# Reading a nanobody interface, swap by swap

The target is a DUF4326 domain-containing protein from Gammaproteobacteria.

Target sequence: MIRVGRIGEPGAVNIARPSYLGNPFIIGVHGGRDSVCDQYEQWFEDQLRAGDVLLLGTLKRLLLLSQKQDLVLGCYCAPRRCHGETIKRFLEDPRRHACCVTAW

Starting nanobody, numbered sequentially along the chain rather than by an antibody scheme: QVQLQESGGGLVQPGGSLRLSCAASGSPITLYAMGWYRQDPGKGRELVALIAWHDVTTYAGSVKGRFTISRDNAKNTVYLEMSSLKPEDTAVYYCNALKVLGDDIRENFWGQGTQVTVSS

In silico complex, binder last:
């Protein structure tokens, strides 16, 4: 099971700034909550399409962890909408995972 | 906290170029969204350019294509390359470090400013 939760929960993986999965779009600078989350989703897709090695490596680690145990994606925003939903949706869709798997 | 010192301002002809530098001390710039703002007399500060995590950049529409923000984390320094300068770019330019914790907590740190004057 994969869910978005609070950064302080036991075992939560930190997806907030400055972690690699943190949202670079700032409420008040790039728009409101929905706008920065939409921009994150587009940015996330663009990085996947570009084959960003560090992003793919990070997602692979999370995917492998989620196969061994329940995964909590920790952010400051829960239960409000946050960029964690974009990450969760990727991890829950097996059709998206070919980009994260290498021969080895 | 972080201290910011700007340099590189001056007088330049229209069409000219300048490079502003912002040297940071006391804290790594990687902890902040770093930006350049400018201020006309009697007005508030306006965002010119910002560089955030993953080097995501944002530019004011009036400078897009002419200005470039960048940073050198090893030197703890942020730059603004300005080209094709126009008289309306005349202003005091301020370096800013924006600390964001979650969605609601923000702290701004400012330099003293550097004057850019384009002959008008």
């Amino acid at each position: 099971m994969i869910r978005v939760g609070r950064i302080g929960e036991p075992g939560a993986v930190n997806i907030a700034r400055p972690s690699y999965l943190g949202n670079p779009f700032i409420i008040g600078v790039h728009g409101g909550r929905d706008s920065v989350c939409d921009q994150y989703e587009q940015w996330f897709e663009d990085q996947l399409r570009a084959g960003d090695v560090l992003l793919l490596g990070t997602l692979k680690r999370l995917l492998l962890l989620s196969q061994k145990q329940d995964l909590v994606l920790g952010c400051y925003c829960a239960p409000r909408r946050c960029h964690g939903e974009t990450i969760k949706r990727f991890l829950e869709d097996p059709r998206r995972h070919a980009c994260c798997v290498t021969a080895w | 906290q972080v201290q910011l010192q700007e340099s590189g301002g001056g007088l330049v002809q229209p069409g000219g170029s300048l490079r502003l530098s912002c040297a940071a001390s006391g804290s790594p710039i990687t902890l902040y969204a770093m930006g350049w703002y400018r201020q006309d007399p009697g007005k508030g500060r306006e965002l010119v350019a910002l560089i955030a995590w993953h080097d995501v950049t944002t530019y004011a529409g009036s400078v897009k294509g002419r200005f470039t923000i960048s940073r050198d984390n090893a030197k703890n320094t942020v730059y603004l390359e300005m080209s094709s300068l126009k008289p309306e770019d005349t202003a005091v330019y301020y370096c800013n470090a924006l600390k964001v914790l979650g969605d609601d907590i923000r702290e701004n740190f400012w330099g003293q400013g550097t004057q850019v004057t384009v002959s008008s």

All structures here are computed, and each effect on binding is a judgement drawn from a modelled interface, not a measurement.

## Lys99Trp

What happens when Lys99, in the binder's CDR3 loop, becomes a bulky tryptophan? The modelled interaction stays about as strong, and the starting design remains the running best.

Neither side chain keeps a steady contact with the target, so the new ring adds no binding surface. Nearby, the binder's Asp103 gains a salt bridge to target Arg80 and its Ile105 settles against target Ile26, while its Arg106 loses a hydrogen bond to the backbone of target Ile27. These shifts may roughly cancel.

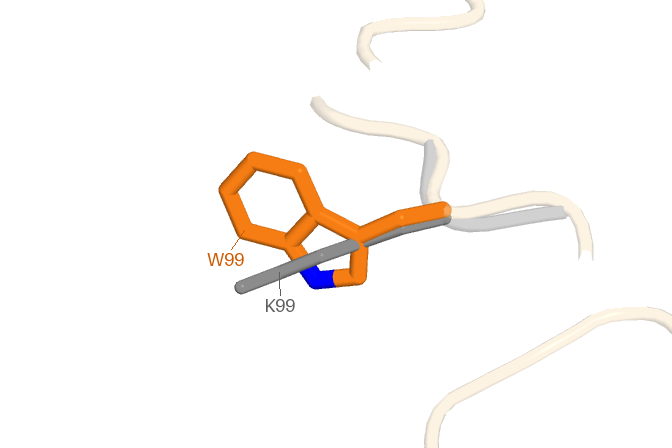
Lys99Trp, with no target residue near enough to draw; close-ups show the old side chain in gray, the new one in orange and target residues in blue. Dashes in these pictures mark polar contacts in a single prediction; a bond that most other predictions lack is treated as absent in the text.

## Arg106Tyr

How does the design respond to an aromatic ring in place of CDR3's Arg106? Arg106Tyr is predicted to stabilize the complex, and this variant becomes the running best.

Tyrosine keeps arginine's hydrogen bond to the backbone of target Ile27 and also rests against target Ile26, a hydrophobic side chain that plausibly suits a ring. The loop adjusts too: binder Val100 and Asp103 meet target Tyr76, and binder Asp104 meets target Ile27. Meanwhile Val100 leaves Ile26, and the backbone of binder Gly102 releases target Arg17.

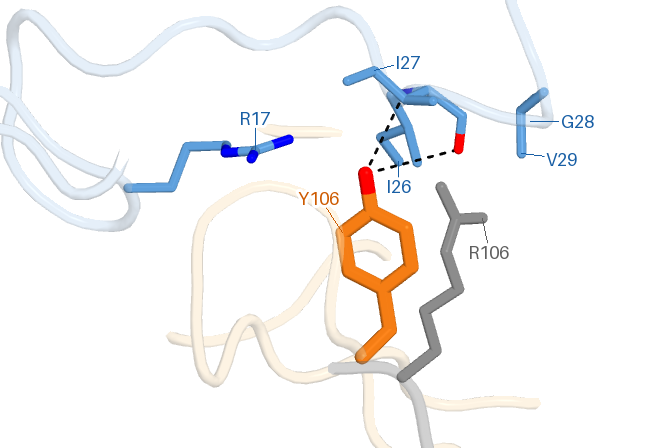
Arg106Tyr beside target Arg17, Ile26, Ile27, Gly28 and Val29.

## Val100Thr

Does it matter if Val100 in CDR3 becomes threonine, similar in shape but polar? Expected affinity hardly moves, so the running best keeps valine.

Both residues lie against target Arg17 and Tyr76, and threonine adds a hydrogen bond to Arg17. A hydroxyl must give up water to make such a bond, which may be why it brings no clear gain here.

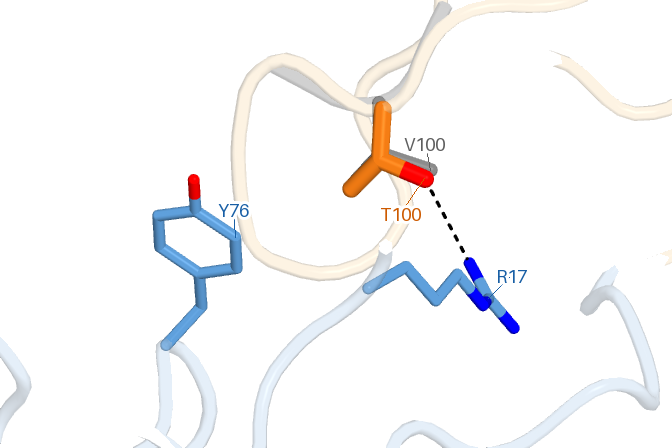
Val100Thr with target Arg17 and Tyr76.

## Val100Leu

And if the same valine becomes the longer leucine? The modelled interaction gets weaker, and the swap is dropped.

Leucine still touches target Arg17 but loses valine's contact with target Tyr76. Valine and threonine both branch right next to the backbone, whereas leucine branches one carbon farther out, so the compact shape may fit this spot more easily.

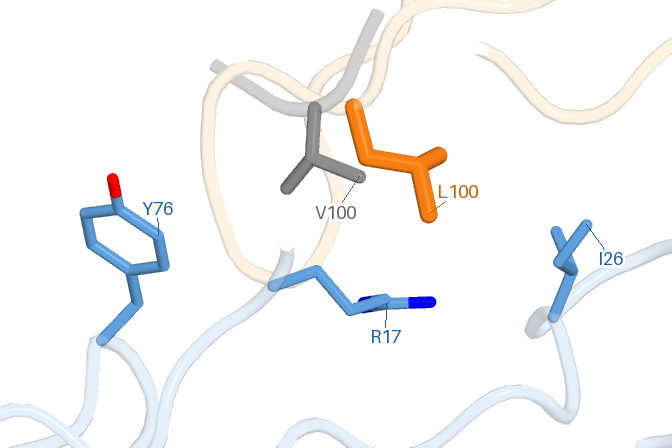
Val100Leu with target Arg17, Ile26 and Tyr76.

## Val56Ile and Leu101Pro

What comes of pairing Val56Ile in CDR2 with Leu101Pro in CDR3? Together they are expected to enhance affinity, and both enter the running best.

Ile56 covers target Pro24 and Phe25 as valine did, with slightly more hydrophobic bulk. Pro101 sits against target Tyr76, which leucine only grazed. Binder Val100 gains a hydrogen bond from its backbone to target Arg17 and returns to target Ile26, while binder Asp103 reaches target Ile27. In exchange, both leave Tyr76, and binder Asp104 leaves Ile27. Proline's rigid ring may steady this arrangement, but neither swap can be credited alone.

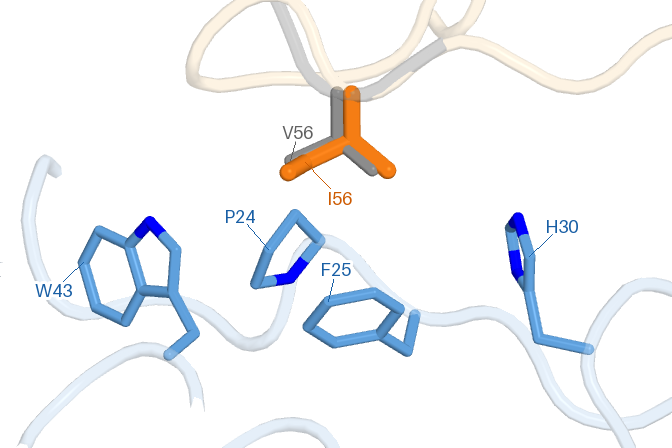
Val56Ile among target Pro24, Phe25, His30 and Trp43.

## Trp53Val

What does the interface make of a small valine in place of CDR2's Trp53? This swap is predicted to destabilize the complex severely, so tryptophan stays.

The broad tryptophan ring spans target Arg17, Pro18, Pro24 and Ile26, whereas valine reaches only Pro24. Both residues are hydrophobic, which suggests that this position needs size and reach as well.

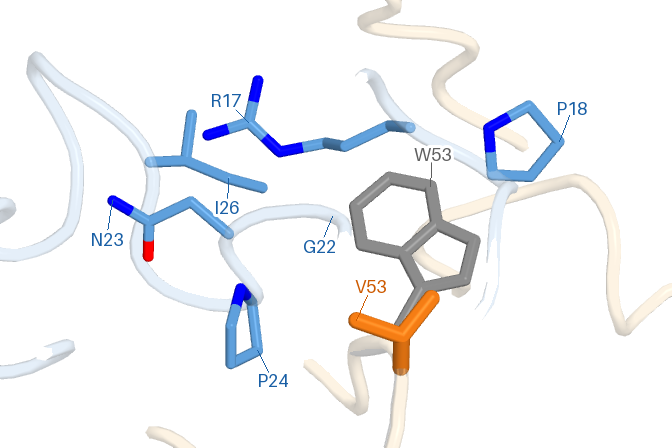
Trp53Val with target Arg17, Pro18, Gly22, Asn23, Pro24 and Ile26.

## Gly102Ser and Ile105Pro

How does CDR3 take a serine at 102 together with a proline at 105? The modelled interaction gets much weaker, and neither swap is kept.

Gly102 only brushed target Arg17 and Tyr76. Serine leans on Tyr76, but Pro105 loses isoleucine's contact with that ring, and binder Pro101 comes off it too. Binder Val100 also loses its backbone bond to Arg17, and binder Asp103 leaves target Ile27. Both swaps restrict the backbone, so either could be reshaping the loop.

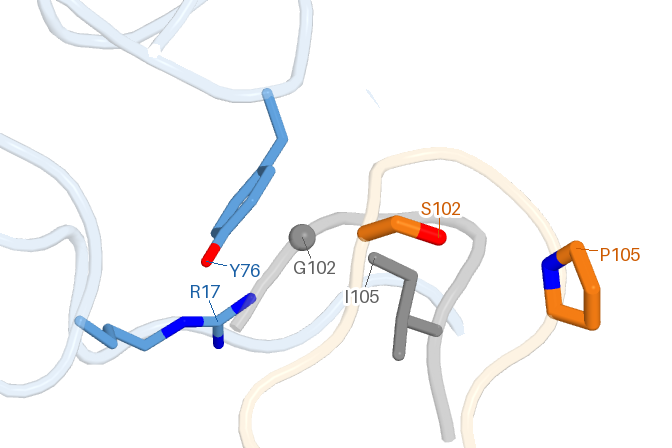
Gly102Ser and Ile105Pro with target Arg17 and Tyr76.

## Gly102Phe

What if Gly102 changes alone, this time to phenylalanine? The swap is expected to reduce affinity, and the running best holds on to glycine.

The new ring does meet target Tyr76. However, binder Pro101 loses its place there, and binder Val100 gives up both its backbone bond to target Arg17 and its contact with target Ile26. Glycine probably allows a loop shape that serves its neighbours, so one new contact comes at the cost of others.

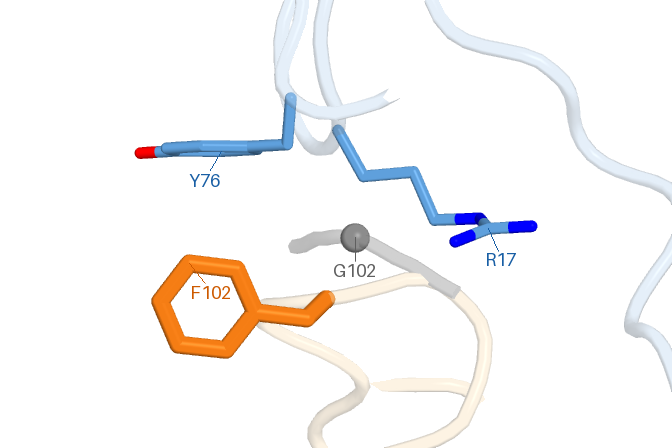
Gly102Phe near target Arg17 and Tyr76.

## Ile105Trp

Does a tryptophan in place of CDR3's Ile105 make a difference? The predicted stability of the complex is essentially unchanged, and isoleucine is retained.

Isoleucine rests on target Tyr76, while the larger tryptophan only skims it. That looser contact carries no evident penalty, so position 105 seems to contribute modestly.

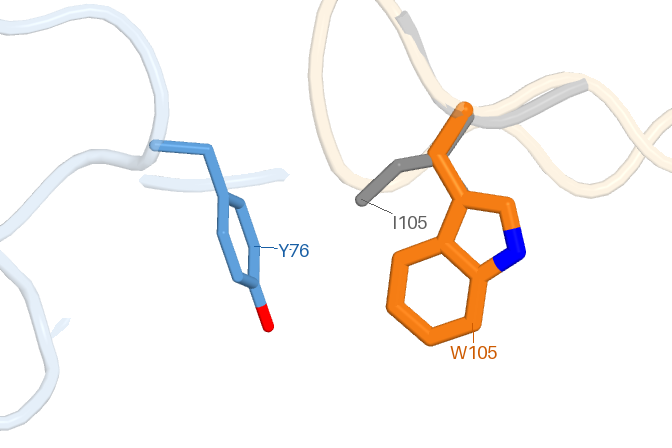
Ile105Trp next to target Tyr76.

## Val100Leu and Pro101Arg

Where do leucine at 100 and arginine at 101 take the CDR3 loop? The pair is predicted to destabilize the complex and is set aside.

Leu100 keeps target Ile26 but loses valine's packing and backbone bond with target Arg17. Arg101 touches target Tyr76, as proline did. Binder Gly102 picks up a backbone bond to Arg17, and the salt bridge to target Arg80 passes from binder Asp104 to Asp103. Asp103 also leaves target Ile27, and binder Ile105 leaves Tyr76. The result agrees with the earlier leucine variant, though the loss of proline may contribute.

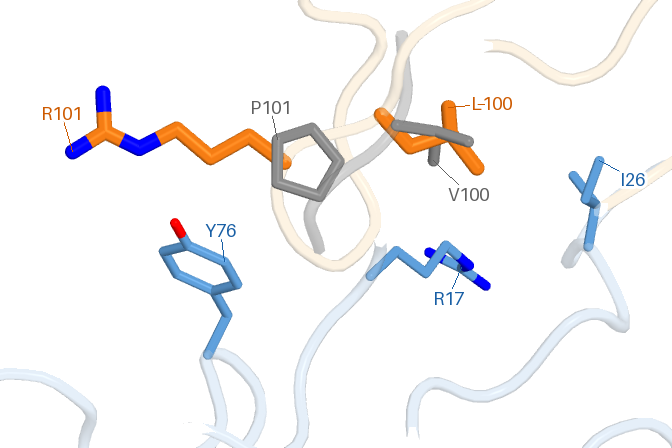
Val100Leu and Pro101Arg with target Arg17, Ile26 and Tyr76.

## Val100Thr, alongside Ile56 and Pro101

How does Val100Thr fare now that the binder carries Ile56 and Pro101? The modelled interaction gets stronger, making this variant the running best.

Threonine preserves valine's backbone bond to target Arg17 and its packing against Arg17 and target Ile26, then adds a side-chain hydrogen bond to Arg17. That bond also formed earlier, with no clear benefit. Perhaps it counts for more when the backbone already holds the same arginine. A swap's effect can depend on the design around it.

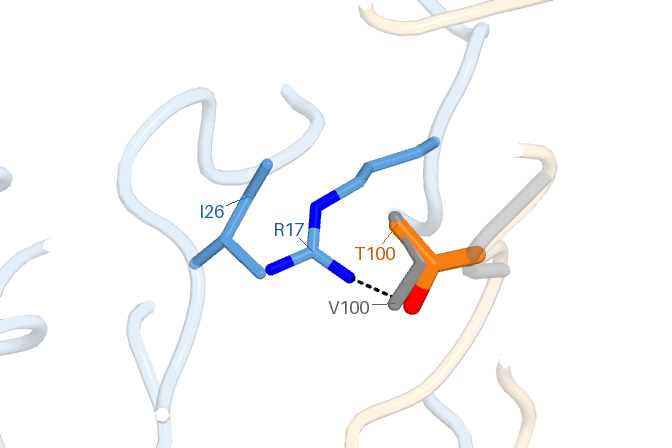
Val100Thr with target Arg17 and Ile26.

## Trp53Ser and Ile56Leu

What follows when CDR2 receives both Trp53Ser and Ile56Leu? They are expected to reduce affinity sharply, and the running best stands.

Serine scarcely reaches target Gly22 and Pro24, leaving behind the surface that tryptophan covered. Binder Thr100 also loses its side-chain bond to target Arg17. Leu56 still lies on target Pro24 and Phe25, so position 53 is the likelier cause, in line with Trp53Val, although this variant cannot separate the two.

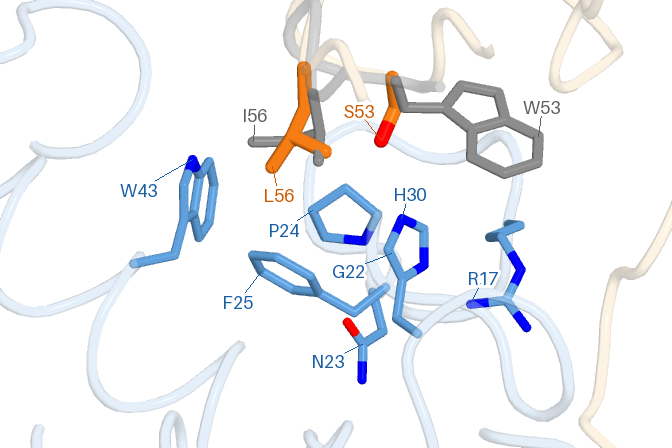
Trp53Ser and Ile56Leu with target Arg17, Gly22, Asn23, Pro24, Phe25, His30 and Trp43.

## Tyr106Phe

What changes when CDR3's Tyr106 sheds its hydroxyl to become phenylalanine? The modelled interaction is about level with the running best, which keeps tyrosine.

Phenylalanine stays against target Ile26 but makes no hydrogen bond to the backbone of target Ile27. Arginine had that bond without the ring and was predicted to bind less well than tyrosine. Together, these comparisons suggest that the ring matters more than the bond.

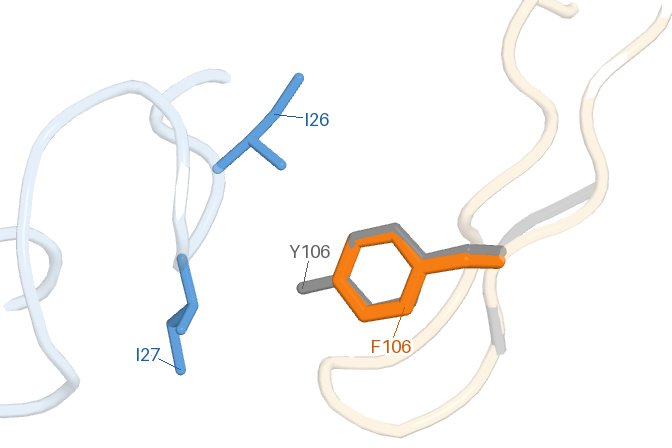
Tyr106Phe beside target Ile26 and Ile27.

## Trp53Met and Thr58Asp

How do methionine at 53 and aspartate at 58 sit in CDR2? This combination is predicted to destabilize the complex, so it goes no further.

Flexible methionine touches target Arg17, Pro18, Tyr20, Gly22 and Pro24, but misses Ile26. Asp58 loses threonine's hydrogen bond to target His30 and is left at the edge of contact. Either change could be responsible. The predicted loss is smaller than with valine or serine at 53, perhaps because methionine covers more of the patch.

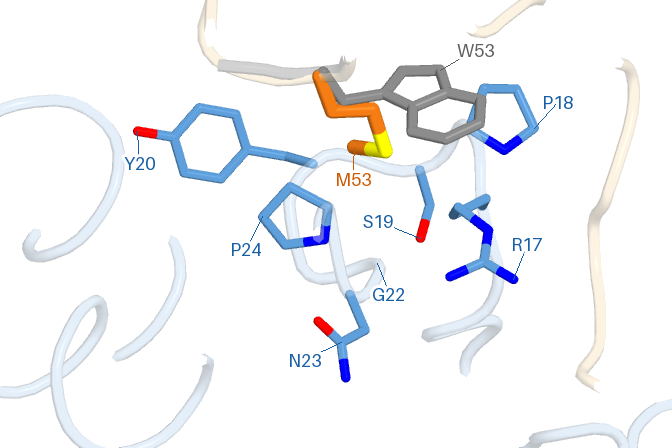
Trp53Met with target Arg17, Pro18, Ser19, Tyr20, Gly22, Asn23 and Pro24.

## Leu98Ile and Gly102Asp

What is the effect of combining Leu98Ile and Gly102Asp in CDR3? Expected affinity falls, and both swaps are discarded.

Leu98 had only a glancing contact with target Ile26, and isoleucine has no steady one. Asp102 meets target Tyr76, while binder Pro101 and Ile105 both leave it and binder Thr100 loses its side-chain bond to target Arg17. As with serine and phenylalanine, a side chain at 102 seems to displace Pro101, though Leu98Ile may share in the loss.

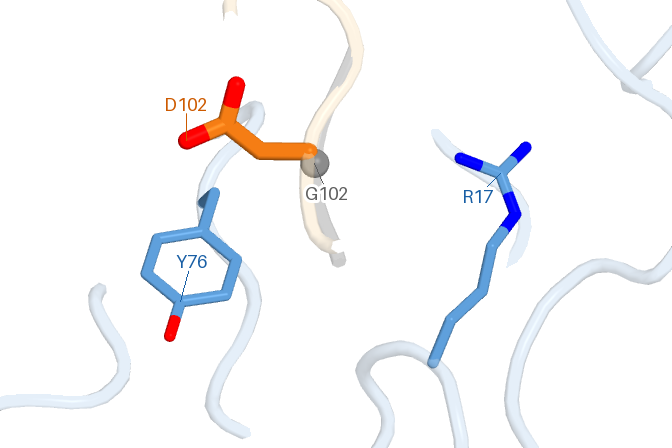
Gly102Asp near target Arg17 and Tyr76.

## Ala52Leu

What happens when CDR2's Ala52 grows into leucine? The modelled interaction gets weaker, so alanine remains.

Alanine lightly touches target Pro24, whereas leucine presses on target His30. The contacts alone do not explain the drop, though crowding next to the binder's Trp53 is a possibility.

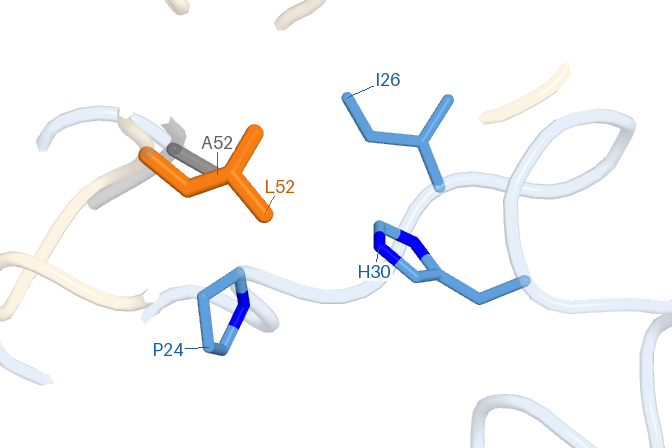
Ala52Leu with target Pro24, Ile26 and His30.

## Leu31His and Thr100Leu

How does the binder fare with Leu31His in CDR1 and Thr100Leu in CDR3? The pair is expected to reduce affinity and is not carried forward.

His31 largely loses leucine's hydrophobic contact with target Pro18. Leu100 retains the backbone bond to target Arg17 and the packing on Arg17 and target Ile26, but has no hydroxyl for a side-chain bond. Binder Tyr106 comes away from target Ile26 and Ile27, while binder Thr58 gains a contact with target Val29. Leucine at 100 again accompanies a predicted loss, but histidine's share is unknown.

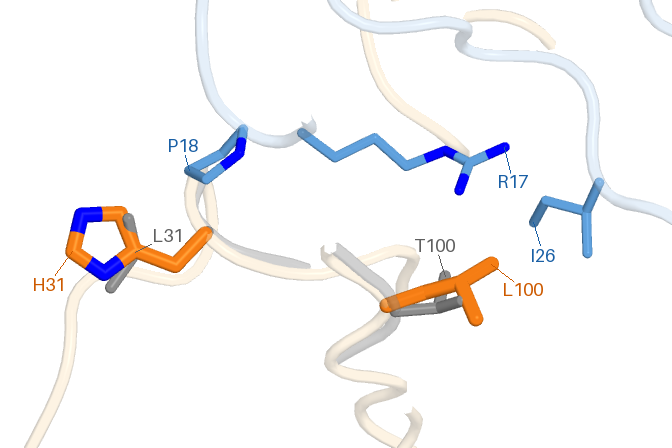
Leu31His and Thr100Leu with target Arg17, Pro18 and Ile26.

## Thr58Arg

What does a long, charged arginine do in place of CDR2's Thr58? The predicted stability of the complex is much the same, and threonine stays in the running best.

Arginine trades the hydrogen bond to target His30 for one to the backbone of target Val29, and also lies against that valine. Binder Leu50 gains contact with Val29 and binder Ile56 with His30, while binder Leu31 leaves target Pro18. The exchange appears roughly even.

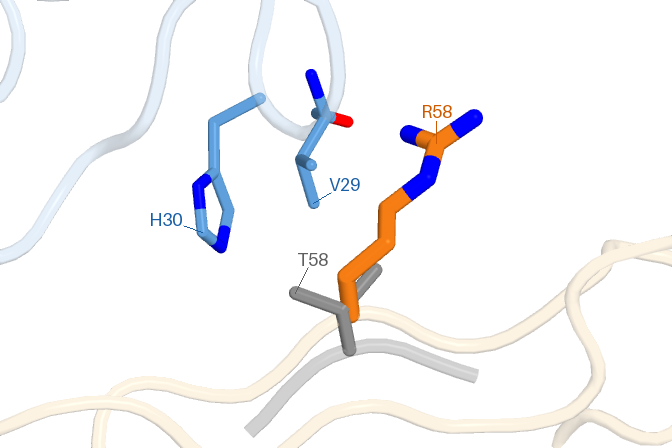
Thr58Arg beside target Val29 and His30.

## The overall best design

The best design carries Val56Ile, Val100Thr, Leu101Pro and Arg106Tyr. Its interface is modelled with confidence, and it is predicted to form a far more stable complex than the starting nanobody.

Its sequence: QVQLQESGGGLVQPGGSLRLSCAASGSPITLYAMGWYRQDPGKGRELVALIAWHDITTYAGSVKGRFTISRDNAKNTVYLEMSSLKPEDTAVYYCNALKTPGDDIYENFWGQGTQVTVSS

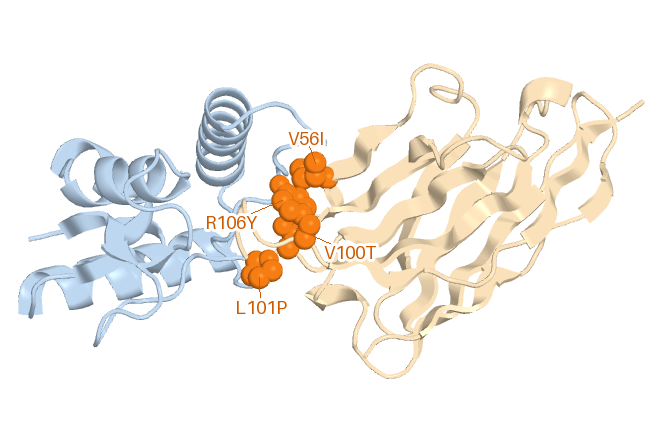
The whole final complex, with the target in pale blue, the binder in pale orange and the side chains that differ from the start as orange spheres.

## What this target wants from a binder

The predictions favor broad hydrophobic cover of a site made mostly of target loops. In CDR2, that means a large ring at 53, with tryptophan spanning target Arg17, Pro18, Pro24 and Ile26, and a branched hydrophobic residue at 56 on target Pro24 and Phe25. Binder His54, never varied, bonds to the backbone of target Tyr20 and touches target Trp43, while CDR1's Leu31 rests on target Pro18. At 58, threonine and arginine serve about equally, each with its own hydrogen bond.

In CDR3, the models favor a compact threonine at 100 that bonds to target Arg17, in a design that also has Ile56 and sets Pro101 against target Tyr76. They prefer glycine at 102 and an aromatic ring at 106 on target Ile26. Binder Asp103 and Asp104 form salt bridges with target Arg33 and Arg80, though neither was swapped to test its value.

The predictions argue against shrinking binder Trp53, placing leucine at 52 or 100, or adding a side chain at 102, and they show no gain from tryptophan at 99 or 105. Above all, they favor new contacts that leave the neighbouring ones in place.